# Mutations in a minibinder against a YhcH/YjgK/YiaL family protein

The target is a YhcH/YjgK/YiaL family protein.

Target sequence: MIIDKIENYSLYANLTERLAKGFEFIKNTDLFQIEPGTYEIDNKAVFAIVQDYDTKEIKDCILEGHTKYIDIQYVIEGTELMGVTTKKDQKVLTSDLDKDYTFYEGETAYLRLETGMFTVFFPDDLHRPCVQAGESSRVKKVVVKVQI

Starting binder sequence: MSEEVRRLMERLMRAAVRLVNALMRLGLAAATTAFARLYRFAEELKGHPELLEGMVEELEEYVEEVERTGEATDRALDRFVDRLEERYVKPAQ

Here is the predicted structure of the unmutated complex.
């Protein structure tokens, strides 16, 4: 997994052409003005989901992973905690391979993500988003899905 | 766990998966937190099969409406899940 500030994106962007397209979208789009929704970048190979939500207590957040797409998650505005762990032997609660998600039970360490920070989650990087940092607060985020 | 409760849990899981898939198609952030909350509610209701059944039926109706209309918002979803907690989970405690 990668966690960094957006100013350092060039350290990682050339890992693949599709990752580079994802970071270009983040850099070149007026994300403060963009509306929540789904945006094509390269058909189904690279697309963005803009989200605007309230963070929740840990008990109301789920550990998830993806096998077909890499996540670039960029915090446009706000703060959330992100639970993280490496895929190993966690209990699977449910899986939908066509929608590219699996939900797990498992312990995580927590990262603090703030405005201007991003993460990159590869298939073995399980993550628990949406966790409140103290009290519930609003987060605007873009998730760029990058096909492997 | 009784056979009745096991079948109700299976119905819940199918409905929760349908909801997640519909909400992800709409791009809603609350899809995964809704799943987490519904899963927790069902675990808490295992000892209350009539309350569990009522919650599952209401969830199934909501999912059918979302699938039919293609319309939901993060706030409306949160309000719905809050209502399930108030109606079914809190009385069981």
């Amino acid at each position: 997994m990668i966690i960094d500030k957006i100013e350092n994106y060039s350290l990682y962007a050339n890992l693949t052409e599709r990752l580079a397209k994802g970071f270009e979208f983040i850099k070149n789009t007026d994300l403060f003005q963009i509306e929540p929704g789904t945006y094509e970048i390269d058909n189904k190979a690279v697309f963005a989901i803009v989200q605007d939500y309230d963070t929740k207590e840990i008990k109301d957040c789920i550990l998830e992973g993806h096998t077909k797409y890499i996540d670039i998650q960029y915090v446009i505005e706000g703060t959330e905690l992100m639970g993280v762990t490496t895929k190993k032997d966690q209990k699977v609660l449910t899986s939908d391979l066509d929608k590219d998600y699996t939900f797990y039970e498992g312990e995580t360490a927590y990262l603090r993500l703030e405005t201007g920070m991003f993460t990159v989650f590869f298939p073995d990087d399980l993550h628990r988003p949406c966790v409140q940092a103290g009290e519930s607060s609003r987060v605007k985020k873009v998730v760029v899905k990058v096909q492997i | 766990m009784s056979e009745e409760v096991r079948r109700l849990m299976e119905r819940l899981m199918r409905a929760a998966v349908r909801l997640v898939n519909a909400l992800m198609r709409l791009g809603l952030a609350a899809a995964t937190t809704a799943f987490a909350r519904l899963y927790r509610f069902a675990e808490e209701l295992k000892g209350h099969p009539e309350l569990l059944e009522g919650m599952v039926e209401e969830l199934e109706e909501y999912v059918e409406e979302v699938e039919r209309t293609g319309e939901a918002t993060d706030r409306a979803l949160d309000r719905f899940v809050d209502r399930l907690e108030e109606r079914y989970v809190k009385p069981a405690q």

All structures and binding effects described here are predicted by computation, not measured in a laboratory.

## Candidate 1: A36→E

Carrying A36→E, the binder is predicted to form a far weaker interaction with the target than the starting design does. Binder A36, on helix 2, rests against target D60, C61 and I62. The mutant cannot be placed reliably, so its contacts are unknown. Glutamate probably needs more room than the site offers, and it brings a negative charge toward target D60. The starting design remains the running best.

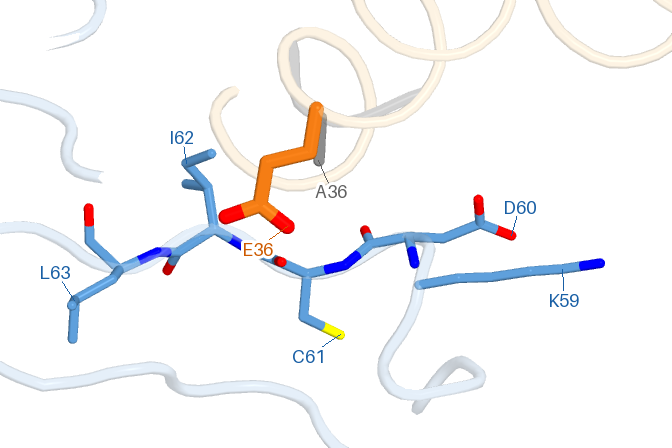
A36→E laid onto the earlier design's pose, with the old side chain gray, the new one orange and target residues, including D60, C61 and I62, blue. Throughout, dashed lines are the polar contacts of just the one model drawn; only those that persist from model to model count as bonds in the text.

## Candidate 2: T32→R

In the prediction, T32→R appears to compromise binding. Binder T32, on helix 2, lies against target I62 and F103. Arginine keeps these contacts and adds a salt bridge to target E64, so the contacts alone do not explain the loss. Confining a long, charged side chain beside hydrophobic residues may cost more than the salt bridge returns. Threonine stays.

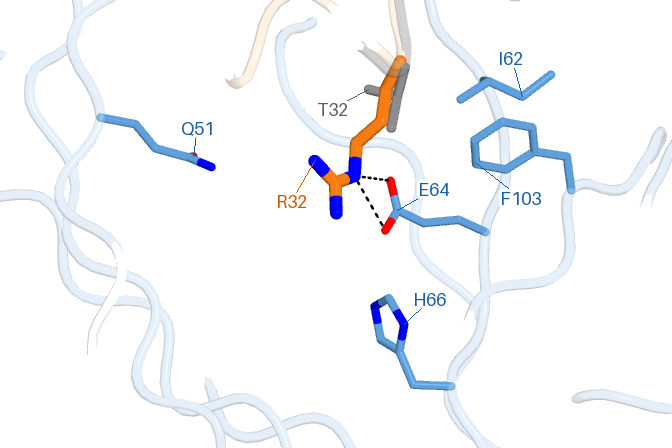
T32→R beside target I62, E64 and F103.

## Candidate 3: A36→F

Following A36→F, the binder is expected to bind far more weakly than the running best. The ring keeps alanine's neighbours and also reaches target K59 and L93, while binder R40 gains a hydrogen bond to the backbone of target K59. However, binder V17 leaves target T94, binder R37 loses its salt bridge to target D60, and binder Y39 loses its hydrogen bond to target E105. The added bulk seems to shift the surrounding interface. With glutamate also unfavorable, position 36 appears to need a small residue, and alanine is kept.

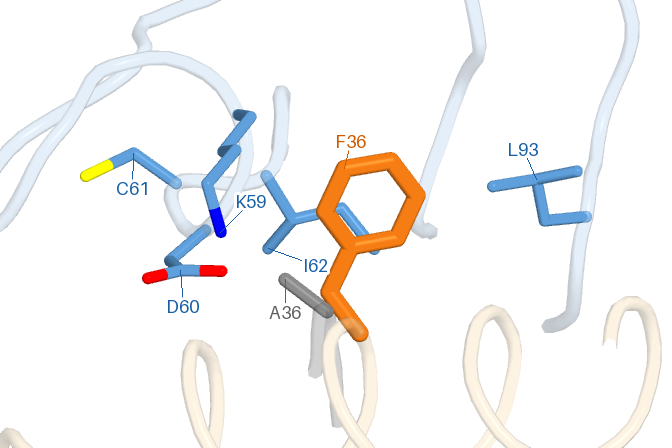
A36→F among target K59, D60, C61, I62 and L93.

## Candidate 4: N21→I/R37→H/R40→V/R75→Q

The computed effect of N21→I/R37→H/R40→V/R75→Q on binding is strongly negative. In the running best, binder N21 on helix 1 hydrogen-bonds to target D96 and Y101, while binder R37 and R40 on helix 2 form salt bridges with target D60. Binder R75, on helix 4, has no stable partner in that design. The mutant has no dependable modelled position. Loss of polar pairing is a plausible cause, but this candidate cannot divide the blame among its mutations. None is retained.

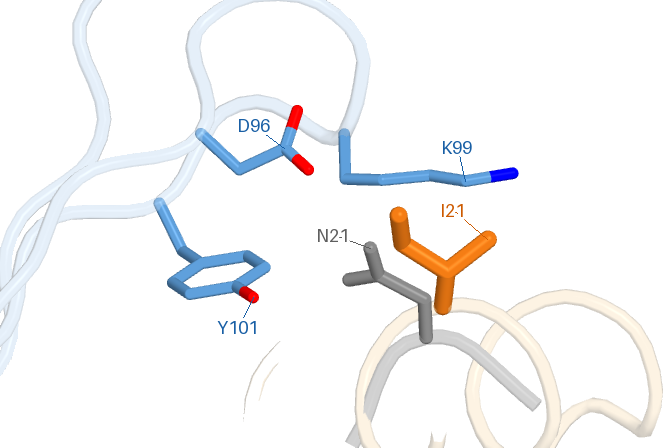
N21→I laid onto the earlier design's pose, near target D96, K99 and Y101.

## Candidate 5: N21→I

When the binder is modified through N21→I alone, its predicted affinity falls sharply. Isoleucine touches target K99, as asparagine does, but its hydrocarbon side chain cannot hydrogen-bond to target D96 or Y101. Those polar groups are probably left poorly satisfied. This mutation could suffice to explain candidate 4, although that does not make the others harmless. The running best is unchanged.

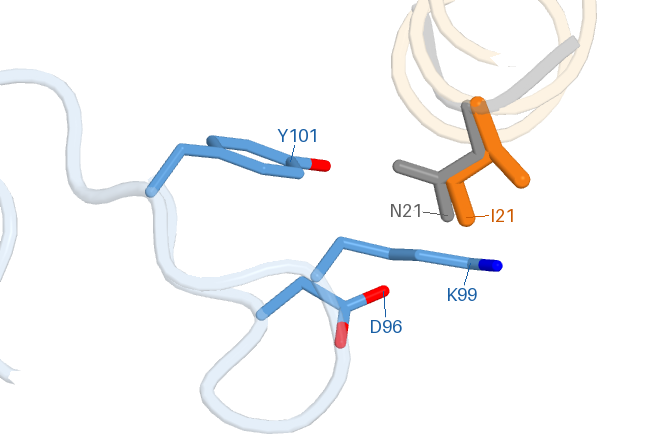
N21→I with target D96, K99 and Y101.

## Candidate 6: M13→Q/V17→I/N21→K/F35→W

Carrying M13→Q/V17→I/N21→K/F35→W, the binder forms a modelled interaction far weaker than that of the running best. Before mutation, binder M13 on helix 1 only grazes target L93 and T94, and binder V17 meets target T94. Binder F35, on helix 2, sits among target I62, L93, T94 and F103. No trustworthy arrangement emerges for the mutant, which is set aside. Lysine at binder position 21 might be repelled by target K99, and tryptophan might crowd its site, but neither effect is isolated.

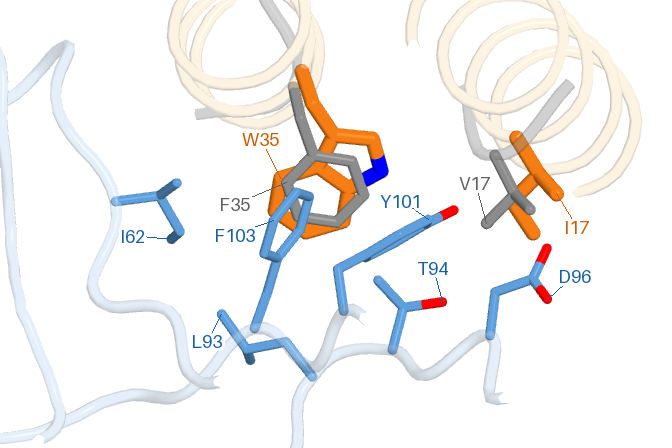
F35→W and V17→I with target I62, L93, T94 and F103.

## Candidate 7: R37→H

By computation, R37→H appears to weaken binding. Histidine still touches target D60, but a hydrogen bond replaces arginine's salt bridge, and binder A36 loses contact with target I62. Histidine is shorter and mostly uncharged at neutral pH, which likely makes it a poorer partner for the carboxylate. Arginine is retained.

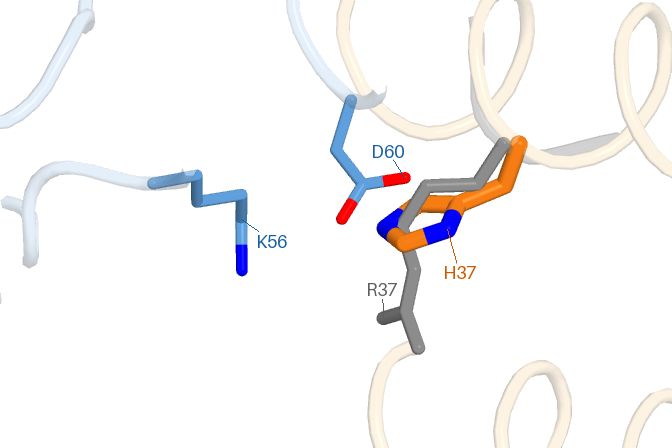
R37→H near target K56 and D60.

## Candidate 8: N21→H/M24→I/F35→G/R37→E

Following N21→H/M24→I/F35→G/R37→E, the binder is predicted to bind much more weakly. Its placement is uncertain, so only the old contacts offer guidance. On helix 1, the mutations replace the amide of binder N21 and the side chain of binder M24, which leans on target Y101. On helix 2, glycine removes an aromatic ring and tends to destabilize helices, while glutamate reverses the charge facing target D60. Any of these could contribute, and the running best stands.

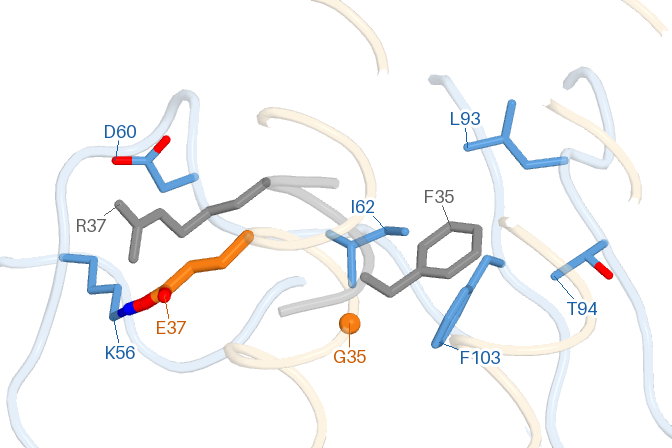
F35→G and R37→E with target D60, I62, L93 and F103.

## Candidate 9: N21→Y

The predicted effect of N21→Y on binding is strongly negative. Tyrosine maintains contact with target K99 but loses the hydrogen bonds to target D96 and Y101. Although its hydroxyl can form such bonds, it sits at the end of a long, rigid ring. The site therefore seems to require a polar group at a particular distance and angle. Asparagine stays.

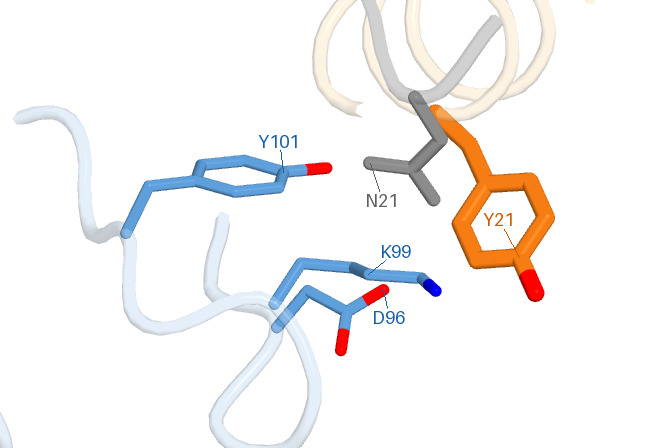
N21→Y beside target D96, K99 and Y101.

## Candidate 10: N21→L

With N21→L as the modification, the binder's computed affinity drops steeply. Again, only the contact with target K99 survives. Leucine is close to asparagine in size and branching, so bulk alone is an unlikely explanation. Isoleucine, tyrosine and leucine all lose the hydrogen bonds to target D96 and Y101, which points to those bonds as the reason asparagine is favored. The mutation is not carried forward.

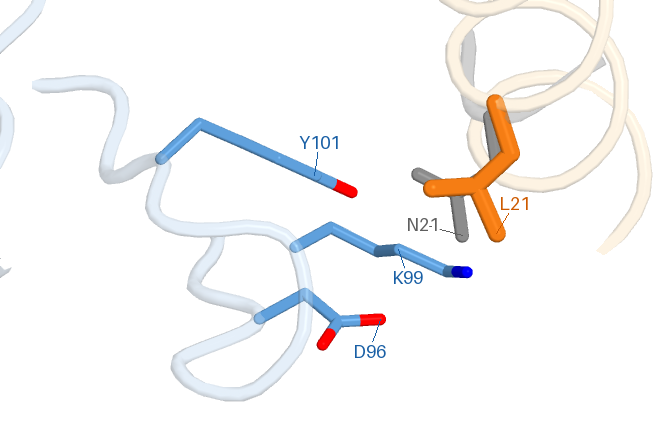
N21→L beside target D96, K99 and Y101.

## Candidate 11: F35→V

Carrying F35→V, the binder is expected to interact far more weakly than the running best. Phenylalanine spans target I62, L93, T94 and F103, whereas valine reaches only F103. Binder M13 settles against target T94, but binder N21 loses its hydrogen bond to target Y101. Valine is hydrophobic too, yet apparently too small to cover this largely nonpolar patch. Phenylalanine is kept.

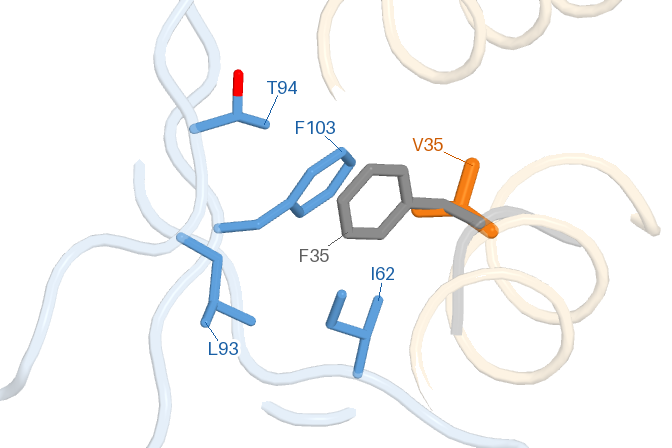
F35→V against target I62, L93, T94 and F103.

## Candidate 12: N21→I/F35→A/Y39→F/R40→S

As modelled, N21→I/F35→A/Y39→F/R40→S appears to compromise binding severely, and no reliable complex is obtained. The set includes N21→I, already unfavorable alone, and strips the ring from binder position 35. It also removes the hydroxyl that binder Y39 offers target E105 and the charge that binder R40 offers target D60. Their separate costs are unknown, and the starting design is still the running best.

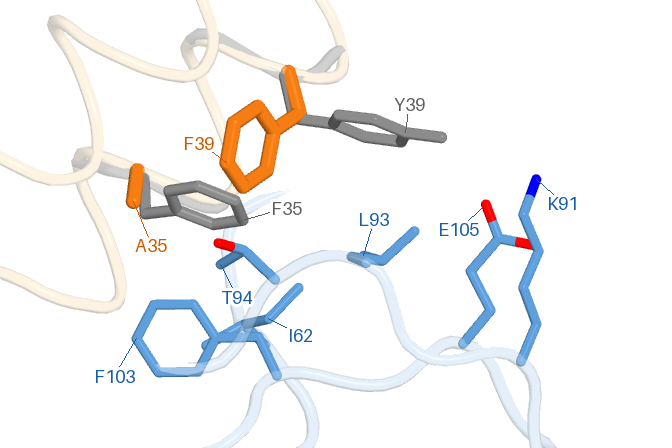
Y39→F and F35→A laid onto the earlier design's pose, near target I62, L93, F103 and E105.

## Candidate 13: A15→R/R25→D/Y39→V/V81→I

Following A15→R/R25→D/Y39→V/V81→I, the binder is predicted to bind more strongly. Binder R25, on helix 1, holds a positive charge near target K99, and aspartate turns that likely repulsion into a salt bridge. Binder positions 15 and 81 make no lasting target contact before or after. Valine at binder position 39 gives up tyrosine's contacts with target L93 and E105.

Elsewhere, binder M24 reaches target F103, the backbone of binder loop residue G27 hydrogen-bonds to target Q51, and binder D74 meets target Y53, while binder V17 leaves target T94. The charge reversal is a plausible source of the gain, though this comparison does not isolate it. All four mutations pass into the new running best.

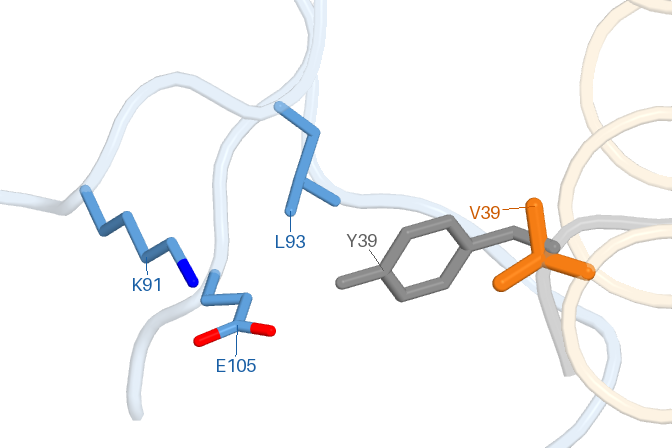
Y39→V near target K91, L93 and E105.

## Candidate 14: N21→Y/A29→R/R37→L/R40→A

The modelled effect of N21→Y/A29→R/R37→L/R40→A on binding is strongly negative, and the mutant's position on the target is unresolved. Binder A29, on helix 2, fits against target Q51 and Y53, where arginine may be too large. The other mutations remove the arginines paired with target D60 and repeat N21→Y, which fares poorly alone. None is adopted.

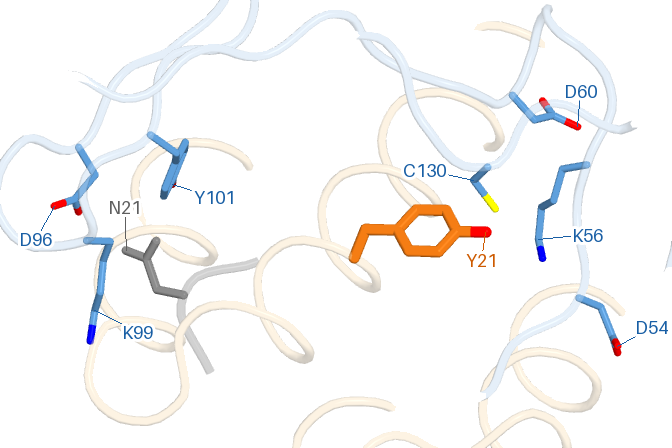
N21→Y laid onto the earlier design's pose, with target residues including D96, K99 and Y101.

## Candidate 15: D25→N

When the binder is modified through D25→N, its predicted affinity falls. Asparagine has nearly the shape of aspartate but no charge, and the salt bridge to target K99 becomes a hydrogen bond. This close comparison suggests that negative charge itself is useful here, beyond simply removing arginine's repulsion. The running best keeps aspartate.

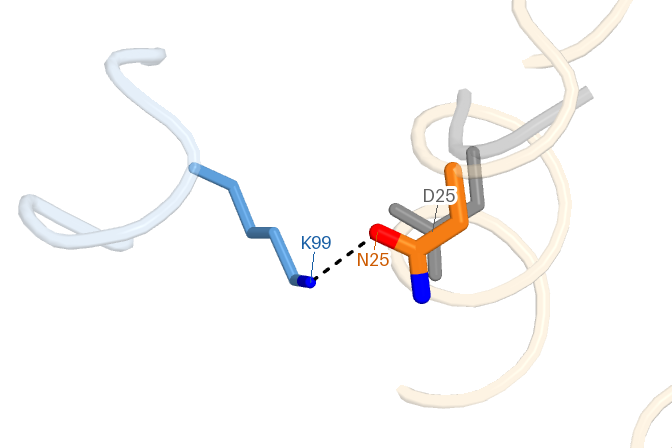
D25→N facing target K99.

## Candidate 16: V39→Y

Carrying V39→Y, the binder forms a predicted interaction stronger than that of the running best. Valine at this helix 2 position has no persistent target contact. The restored tyrosine lies against target L93 and hydrogen-bonds to target E105, and binder F35 also regains contact with target L93. Candidate 13 thus seems to improve despite Y39→V, showing how a favorable set can conceal an unfavorable member. This candidate becomes the running best.

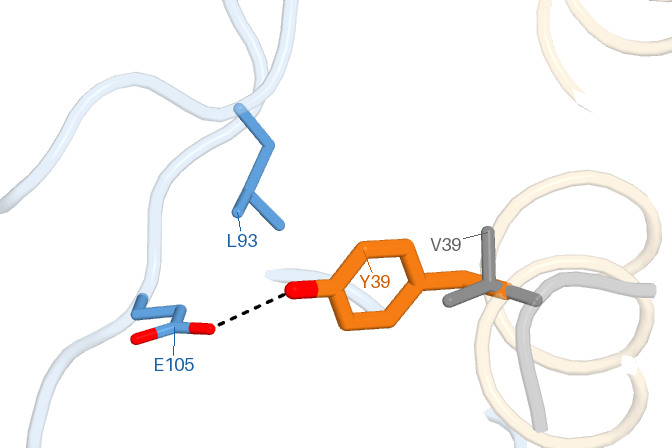
V39→Y beside target L93 and E105.

## Candidate 17: M1→L/M24→L/T32→S/D74→N

In the prediction, M1→L/M24→L/T32→S/D74→N appears to compromise binding. Binder position 1, in a loop, has no stable target contact in either form. Binder L24 keeps target Y101 but loses F103, and binder S32 gains a hydrogen bond to target E64 but loses target I62. Binder N74, on helix 4, only brushes target D52 and Y53. Binder V17 returns to target T94, while binder G27 loses its bond to target Q51. Looser packing may explain the decline, but no single mutation can be blamed, and none is kept.

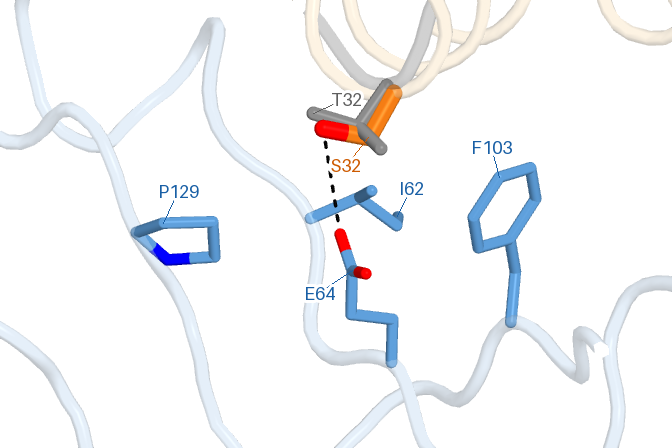
T32→S among target I62, E64 and F103.

## The resulting design and what the target favors

The best design overall is candidate 16, which differs from the start by A15→R/R25→D/V81→I and is predicted to bind far more strongly.

Final binder sequence: MSEEVRRLMERLMRRAVRLVNALMDLGLAAATTAFARLYRFAEELKGHPELLEGMVEELEEYVEEVERTGEATDRALDRFIDRLEERYVKPAQ

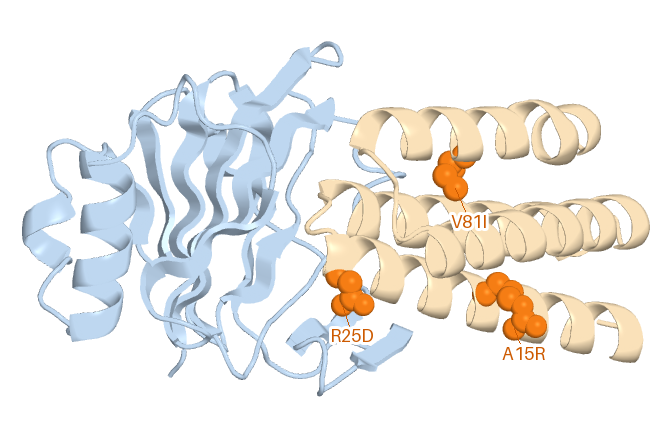
The whole final complex, with the target pale blue, the binder pale orange and the side chains that differ from the start as orange spheres.

On binder helix 1, the predictions favor asparagine at position 21, hydrogen-bonded to target D96 and Y101, and a negative charge at 25, opposite target K99. Hydrophobic binder residues V20 and M24 cover target Y101 and F103, although neither is tested alone.

On binder helix 2, they favor a compact threonine at 32, a broad aromatic ring at 35 and a small alanine at 36, all around target I62. They also favor arginine at 37 for target D60 and tyrosine at 39 for target L93 and E105. In the final model, binder R40 also pairs with target D60, binder R75 with target D52 and D54, and binder D78 with target K56, but the individual value of these salt bridges is untested.

The predictions argue against enlarging binder position 36, shrinking 35, replacing the amide at 21, or neutralizing 25 or 37. They also caution against judging a mutation by its new contacts alone: arginine at 32 and phenylalanine at 36 each reach more of the target, yet both lower predicted binding.